Client: The binder covers a surface of guanine deaminase made of two helices, a stretch of strand and nearby loops.

The target sequence is: MTTSISAEQEWLDEAVRIAETNVANGGGPFGALIVKDGEIVSTGVNRVTANLDPTAHAEVVAIRAACQALGTFKLDGCVLVSSCEPCPMCLSSALWARVDKVLFAADRDDAAKAGFDDRAFYELFDRPRDTWTVPVTRLSAKDGFAPFAAWLDKSDRTDY

The starting minibinder is: SEKFRKSKTGKRLQRALKAAAKQNATYQEMMDSAEVFKRNFKRKGTDSDLTEQDLRDLVDLALQ

The two are predicted to dock like this:
Amino acid sequence: MTTSISAEQEWLDEAVRIAETNVANGGGPFGALIVKDGEIVSTGVNRVTANLDPTAHAEVVAIRAACQALGTFKLDGCVLVSSCEPCPMCLSSALWARVDKVLFAADRDDAAKAGFDDRAFYELFDRPRDTWTVPVTRLSAKDGFAPFAAWLDKSDRTDY
Amino acid sequence: SEKFRKSKTGKRLQRALKAAAKQNATYQEMMDSAEVFKRNFKRKGTDSDLTEQDLRDLVDLALQ
């Protein structure tokens, strides 16, 4: 056991504090930070109900705010610090943002005890797709590759 | 303060608060966020002279 608090532990404590405060403010019990070079760049709290946006999880809110603050869509060199283990959507969002690391305090079992059960999504993605209750179906389109062909032909495209 | 607002760190905080406002953060949510930045600056020993009024001024600006 350490007798001092590391910078990462202090960041986690801040994310947890944000999450608790958000409950008092009427939102969900989640908070997040983006950190770059030891500096906090942004915070985020759950705004699903406030924004009528099912994707407005604390991590997504923090990622979006960090990108605005830094003037970029890439968060390489950044750490996502979340009060709770990211659900598959938030984890994928962090991966798309290219963060270097994800830290969290509470886990998915803790969240489930409070009625936030994203374990079901992790389990769903482990199963064959033809067993899913929401069908995900490929249908043929006249020229389904055409958008990608146009992209590949665009010499001034911004890759991401 | 004006010095902080013109610093690289101050500009990043201002842009983060503006982004929060675009995501419909309330005044209190933005103040809570600004306090996280202030505590981090104090812990690192940089720009530790920020007052609560400095933070209110920044949040008020982001909400205009």
């Amino acid at each position: 056991m350490t007798t001092s608090i590391s910078a990462e532990q202090e960041w986690l404590d801040e994310a947890v504090r944000i999450a608790e405060t958000n409950v008092a403010n009427g939102g969900g019990p989640f908070g997040a930070l983006i950190v770059k070079d030891g500096e906090i760049v942004s915070t985020g709290v759950n705004r699903v109900t406030a924004n009528l946006d099912p994707t407005a999880h604390a991590e997504v809110v923090a990622i979006r705010a960090a990108c605005q603050a830094l003037g970029t869509f890439k968060l390489d060199g950044c750490v996502l610090v979340s009060s709770c283990e990211p659900c598959p959507m938030c984890l994928s969002s962090a991966l798309w943002a290219r963060v270097d690391k994800v830290l969290f305090a509470a886990d998915r079992d803790d969240a489930a005890k409070a009625g936030f059960d994203d374990r079901a999504f992790y389990e769903l993605f482990d199963r064959p797709r033809d067993t899913w209750t929401v069908p995900v179906t490929r249908l043929s389109a006249k020229d389904g590759f055409a958008p990608f062909a146009a992209w590949l032909d665009k010499s001034d495209r911004t890759d991401y | 303060s004006e010095k902080f607002r013109k610093s690289k760190t101050g500009k990043r905080l201002q842009r983060a608060l503006k982004a929060a406002a675009k995501q419909n953060a309330t005044y209190q949510e933005m103040m809570d966020s600004a306090e996280v930045f202030k505590r981090n600056f104090k812990r690192k020993g940089t720009d530790s002279d920020l007052t609560e009024q400095d933070l209110r001024d920044l949040v008020d600006l982001a909400l205009q």

How should I read the comparisons?

Consultant: Every structure is predicted, and every verdict on binding is inferred from those structures, with nothing measured. Each mutant is built on the running best and compared with it.

Client: What does A20->L do, in the binder's second helix?

Consultant: It is expected to enhance affinity greatly, and this mutant becomes the running best. A20 has no steady contact, whereas leucine rests against target A65, and binder R15 gains contact with target Q68. The larger nonpolar side chain probably fills space that alanine leaves open.

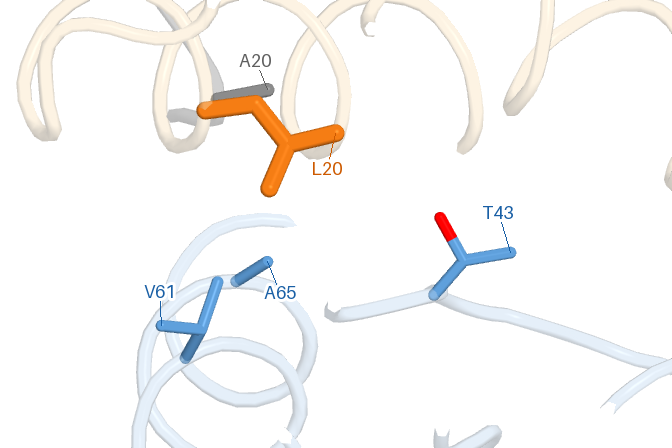
A20->L beside target T43, V61 and A65, with the old side chain gray, the new one orange and target residues blue. In every panel, a dashed line is a polar contact in that particular model; only those that persist from model to model count as bonds in the text.

Client: What about Q23->N with N24->G, where that helix runs into a loop?

Consultant: Predicted binding is sharply reduced. Binder Q23 hydrogen-bonds through its backbone to target R47 and N51, bonds to the backbone of target V61, and lies against V61 and R64. Asparagine, one carbon shorter, only grazes them. Binder G24 keeps the backbone bond to target R47, so lost reach at 23 is the likelier cause.

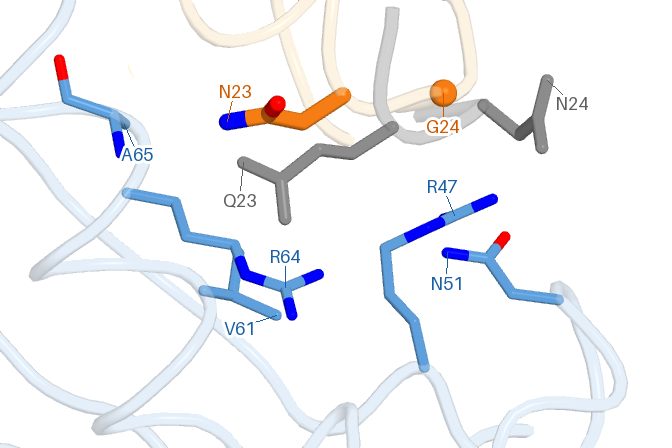
Q23->N and N24->G with target R47, N51, V61 and R64.

Client: And V36->E with N40->H, in the third helix?

Consultant: This mutant is expected to be a weaker binder. V36 sits against target E14 and T43; glutamate gains a salt bridge to target R17 but brings its negative charge near E14. Binder H40 keeps contact with target I40 and adds a bond to the G38 backbone. Binder R39 loses its salt bridge to target E14, so the disturbed charge pairing may outweigh the gains.

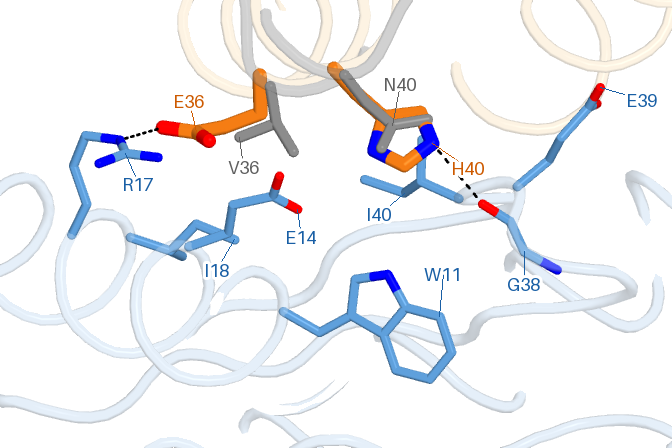
V36->E and N40->H with target E14, R17, G38 and I40.

Client: How does Q23->Y with D32->Q fare?

Consultant: It is far less likely to bind, by the model. Binder Q23 normally fits against target V61 and R64, and binder D32 hydrogen-bonds to target N25. The mutant cannot be placed reliably, so its contacts are unknown. Tyrosine may be too bulky, though either mutation could be responsible.

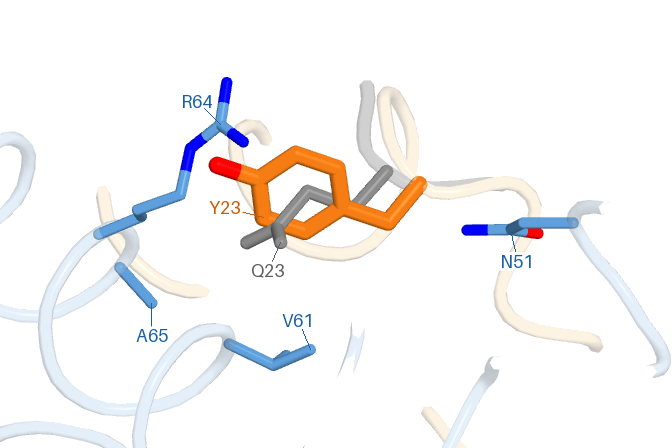
Q23->Y with target N51, V61, R64 and A65.

Client: What happens with D32->E and K44->L, both in the third helix?

Consultant: The pair is expected to reduce affinity. Binder E32 keeps the hydrogen bond to target N25 and also touches T21. Leucine still touches target E39, but gives up lysine's salt bridge to it and the bond to the G38 backbone. Those polar losses may matter, but a cost from D32->E is also possible.

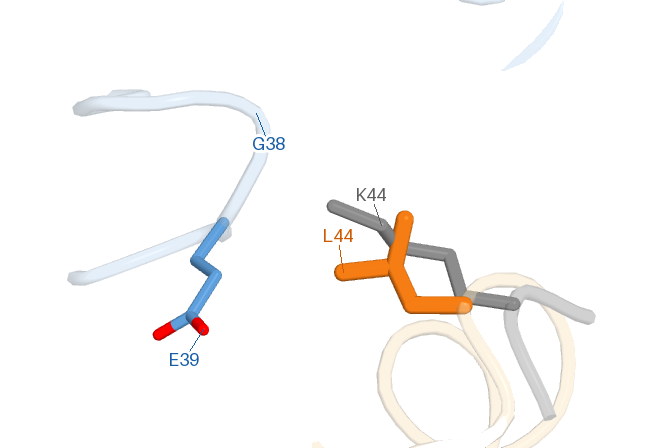
K44->L with target G38 and E39.

Client: And L50->V alone?

Consultant: Predicted binding is essentially unchanged, so the running best still carries only A20->L. Neither side chain at this binder loop position makes steady contact with the target.

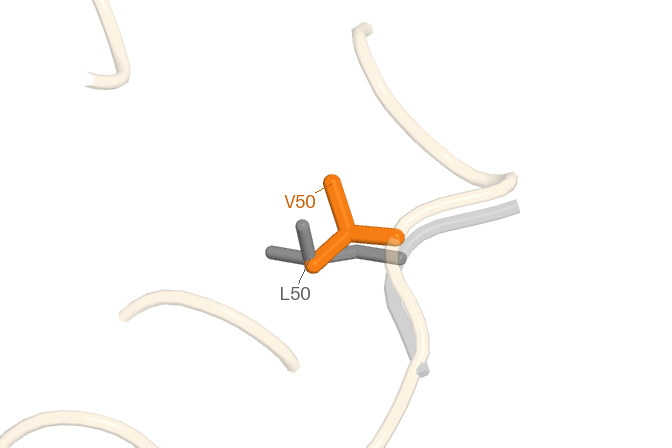
L50->V, with no target residue near enough to draw.

Client: What of E29->N with F41->L, in the third helix?

Consultant: That mutant is far inferior by the score. Binder E29's salt bridge with target R47 becomes a hydrogen bond, and binder Q23 loses its backbone bond to the same arginine. Position 41 has no steady target contact either way. Losing the charge is a plausible cause, although F41->L could affect the binder's own fold.

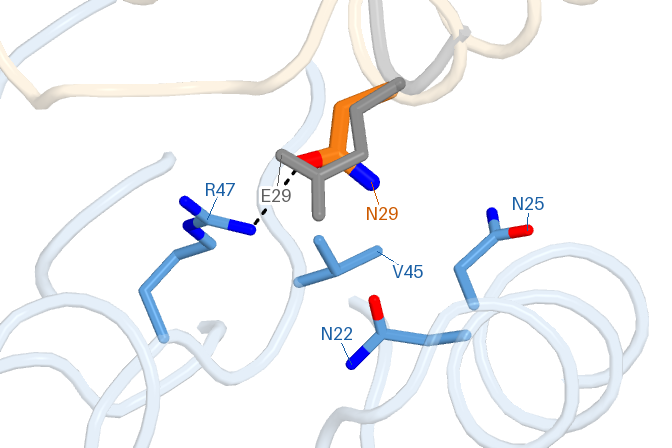
E29->N with target N22, N25, V45 and R47.

Client: How about L20->T with R39->Q?

Consultant: A much weaker binder is expected, and no dependable bound arrangement emerges. Threonine is smaller and more polar than the leucine that meets target A65, while glutamine cannot replace binder R39's salt bridge to target E14. Either loss could contribute.

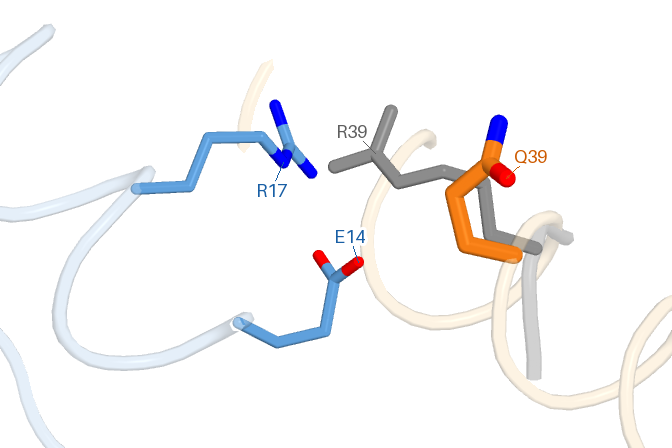
R39->Q with target E14 and R17.

Client: And A19->Y with Q28->H?

Consultant: By the model, binding is much less likely, and the binder's placement is uncertain. Binder A19 nestles against target A65 and Q68, whereas binder Q28 only brushes target N25. That suggests crowding by tyrosine, without isolating it.

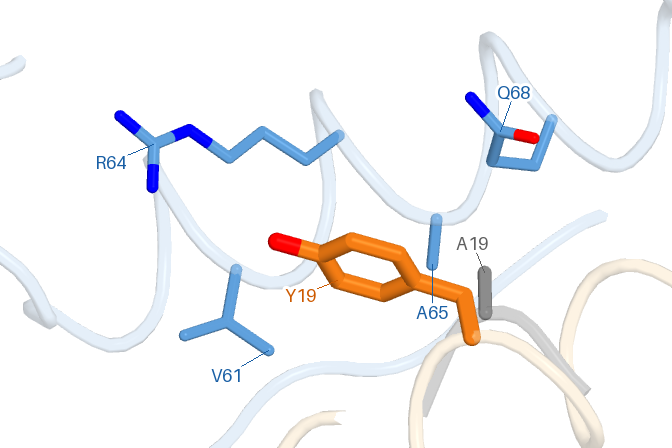
A19->Y with target V61, R64, A65 and Q68.

Client: What does N24->Y with S33->A give?

Consultant: Greatly reduced predicted binding, with no trustworthy complex to inspect. In the running best, binder N24 bonds through its backbone to target R47, and binder S33 hydrogen-bonds to T43 on the target's strand. Alanine removes that hydroxyl, and tyrosine may distort the loop.

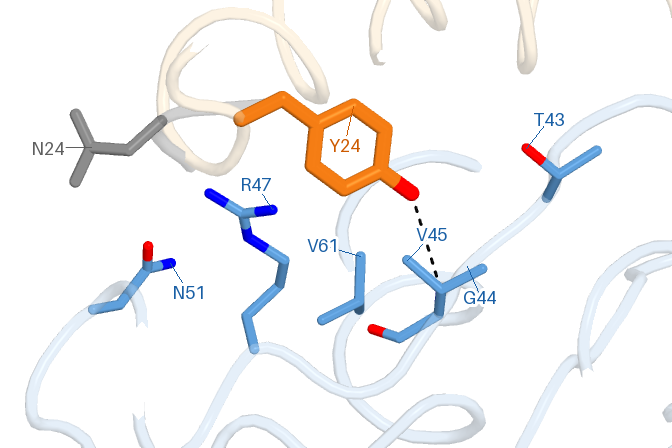
N24->Y with target T43, V45, R47 and N51.

Client: What about Q23->E by itself?

Consultant: It is expected to reduce affinity severely, and the model finds no convincing placement. Glutamate has nearly glutamine's shape, but it is charged and its side chain cannot donate a hydrogen bond. The likely lesson is that the backbone of target V61 needs a neutral donor here.

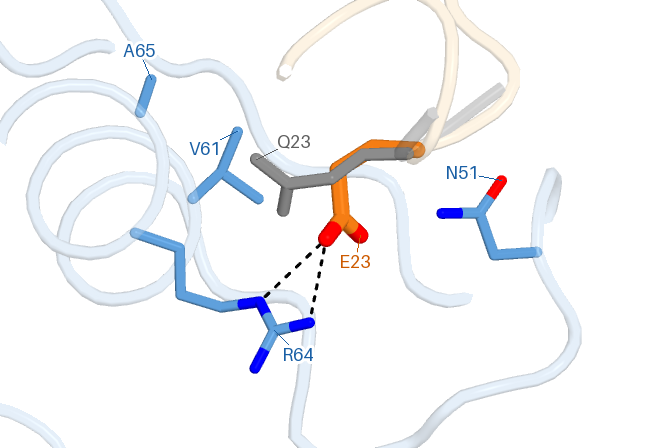
Q23->E with target N51, V61, R64 and A65.

Client: And T9->N with R12->A, early in the second helix?

Consultant: Predicted binding is improved, and both mutations join A20->L in the running best. Position 9 has no steady target contact before or after, and alanine drops R12's contact with target L70. Binder K22 gains a hydrogen bond to target Q68 as binder R15 and A19 lose touch with it, and binder R39 settles against target E14. These shifts do not clearly explain the gain.

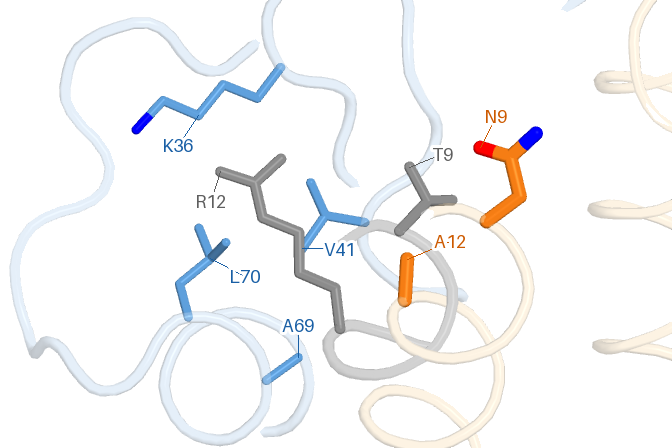
T9->N and R12->A with target K36, V41, A69 and L70.

Client: How do A25->D in the loop and Q28->E just beyond it compare?

Consultant: Together they are far inferior by the score. Binder D25 forms a salt bridge with target R47, which alanine hardly reaches, and position 28 loses its faint contact with target N25. However, binder Q23 loses its backbone bond to target R47 and its contact with R64. The new charge pair may come at the expense of the existing fit.

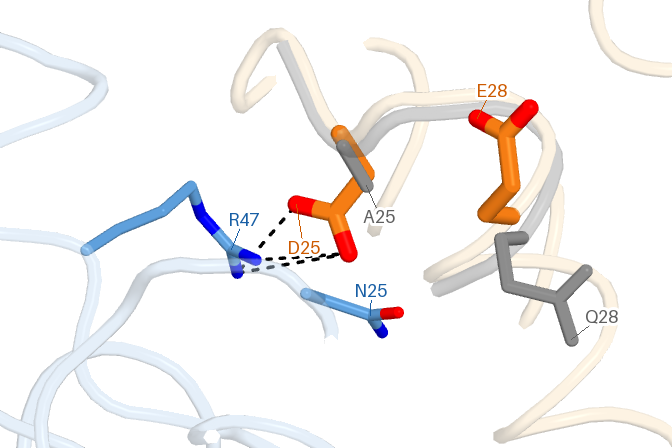
A25->D and Q28->E with target N25 and R47.

Client: What about N24->A with K44->I?

Consultant: This is expected to be a much weaker binder. A24 retains the backbone bond to target R47, while isoleucine loses all of lysine's contacts with target G38 and E39. That is the visible loss, but asparagine may also help shape the binder's loop, so the blame cannot be assigned.

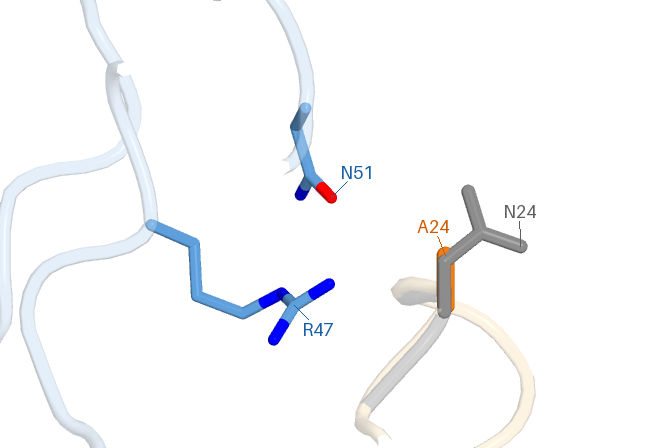
N24->A with target R47 and N51.

Client: And K44->R with L50->V?

Consultant: A stronger binder is expected, and both mutations are carried into the running best. Arginine keeps lysine's bond to the target G38 backbone and its salt bridge to E39. Binder N40 gains a bond to that backbone too, binder V36 meets target I40, and binder A19 regains target Q68. Since L50->V alone is neutral on the earlier background, arginine probably drives the gain, perhaps by seating the helix differently.

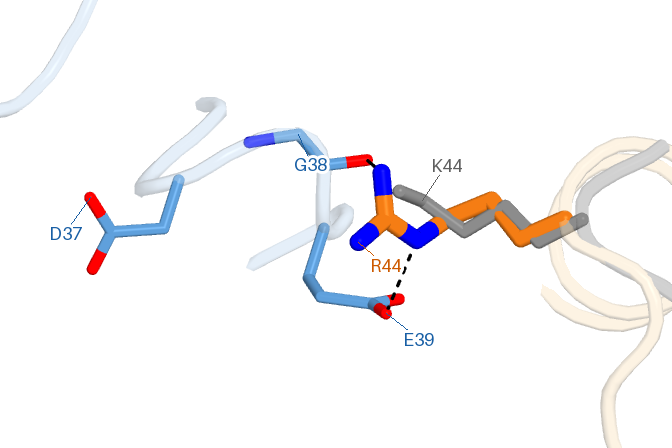
K44->R with target D37, G38 and E39.

Client: What does Q23->N with N24->G do on this background?

Consultant: Again, predicted binding is greatly reduced. Binder N23 hydrogen-bonds to target Q68, replacing glutamine's bonds to target R47, N51 and V61, while binder G24 keeps its backbone bond to R47. The new partner seems a poor substitute for that network.

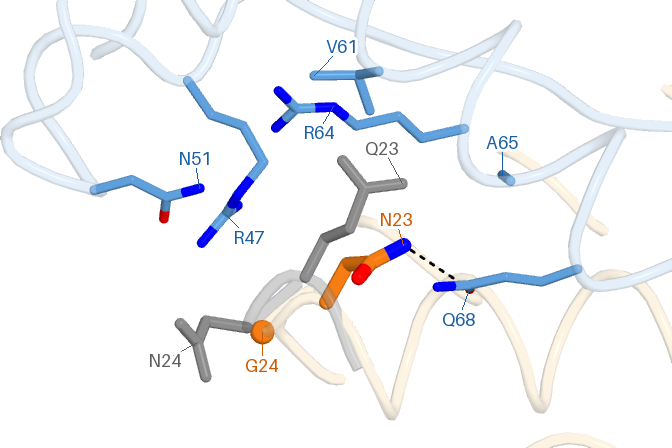
Q23->N and N24->G with target R47, N51, V61 and Q68.

Client: How about A19->G with R44->K?

Consultant: The mutant is less likely to bind, by the model. Glycine scarcely reaches target A65 and Q68, where alanine rests, and tends to destabilize helices. Lysine keeps arginine's polar contacts, but binder N40 loses its bond to target G38 and binder V36 loses target I40. Both mutations may cost something, despite binder L20 regaining contact with target A65.

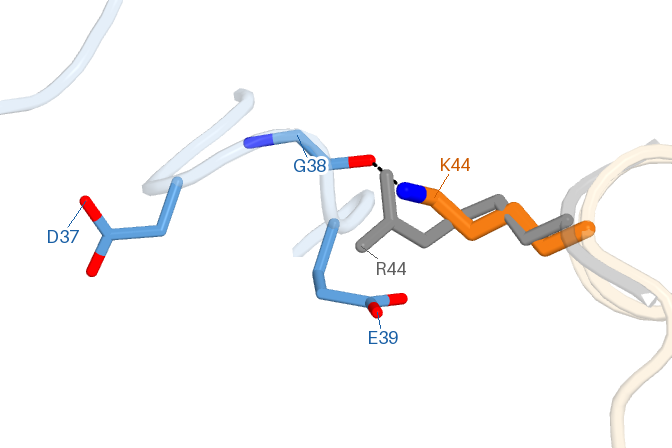
R44->K with target D37, G38 and E39.

Client: And E29->I with R43->K?

Consultant: They are expected to reduce affinity substantially. Isoleucine lies against target V45 and R47 but cannot form glutamate's salt bridge, and binder Q23 loses its backbone bond to R47, as in the mutant carrying E29->N. Binder R43 pairs with both target E10 and E14, whereas lysine reaches only E10. Charge pairing thus seems to suffer at both ends of the helix.

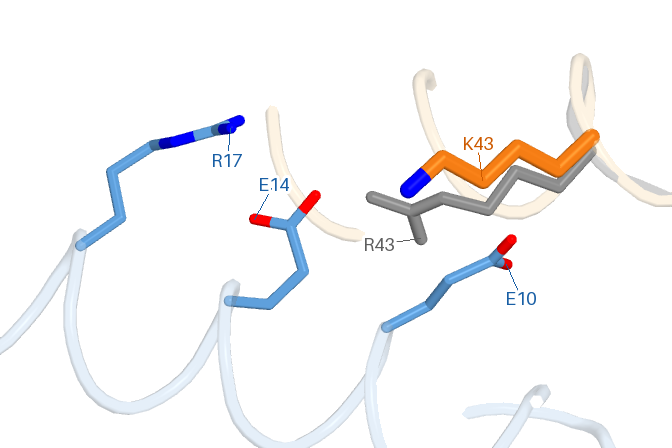
R43->K with target E10, E14 and R17.

Client: What comes of R39->K with R44->L?

Consultant: Predicted binding is about the same, and the running best stays. Binder K39 preserves the salt bridge to target E14, still near the like charge of R17. Leucine gives up the polar bonds to target G38 and E39, and binder R43 loses its bridge to target E14. New contacts, from binder V36 to target L33 and binder N40 to target W11, may compensate. A positive charge at 44 therefore appears dispensable in some settings.

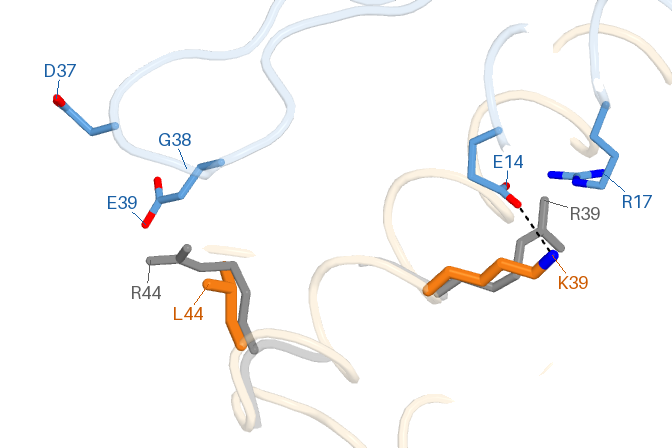
R39->K and R44->L with target E14, R17, G38 and E39.

Client: Which design is best overall?

Consultant: The one carrying T9->N, R12->A, A20->L, K44->R and L50->V, which is expected to be a far stronger binder than the start.

Its sequence is: SEKFRKSKNGKALQRALKALAKQNATYQEMMDSAEVFKRNFKRRGTDSDVTEQDLRDLVDLALQ

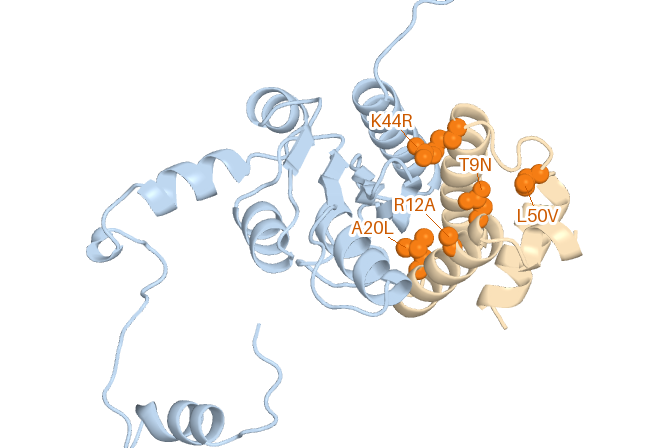
The whole final complex, with the target pale blue, the binder pale orange and side chains that differ from the start as orange spheres.

Client: So what does this target want from a binder?

Consultant: The predictions most clearly favor glutamine at binder position 23, a neutral donor long enough to reach the target V61 backbone, and leucine at 20, near target A65, although that contact is not steady in the final design.

From paired mutations, and so less certainly, they favor alanine at 19, asparagine at 24, glutamate at 29 for target R47, serine at 33 for target T43, and a nonpolar side chain at 36. The target's acidic E10, E14 and E39 suit positive side chains on the binder: arginine or lysine at 39, and arginine at 43 and, less strictly, 44.

They disfavor shortening, enlarging or charging binder Q23, bulky rings at 19 or 24, an acid facing target E14, and new contacts that displace the backbone bond from binder Q23 to target R47.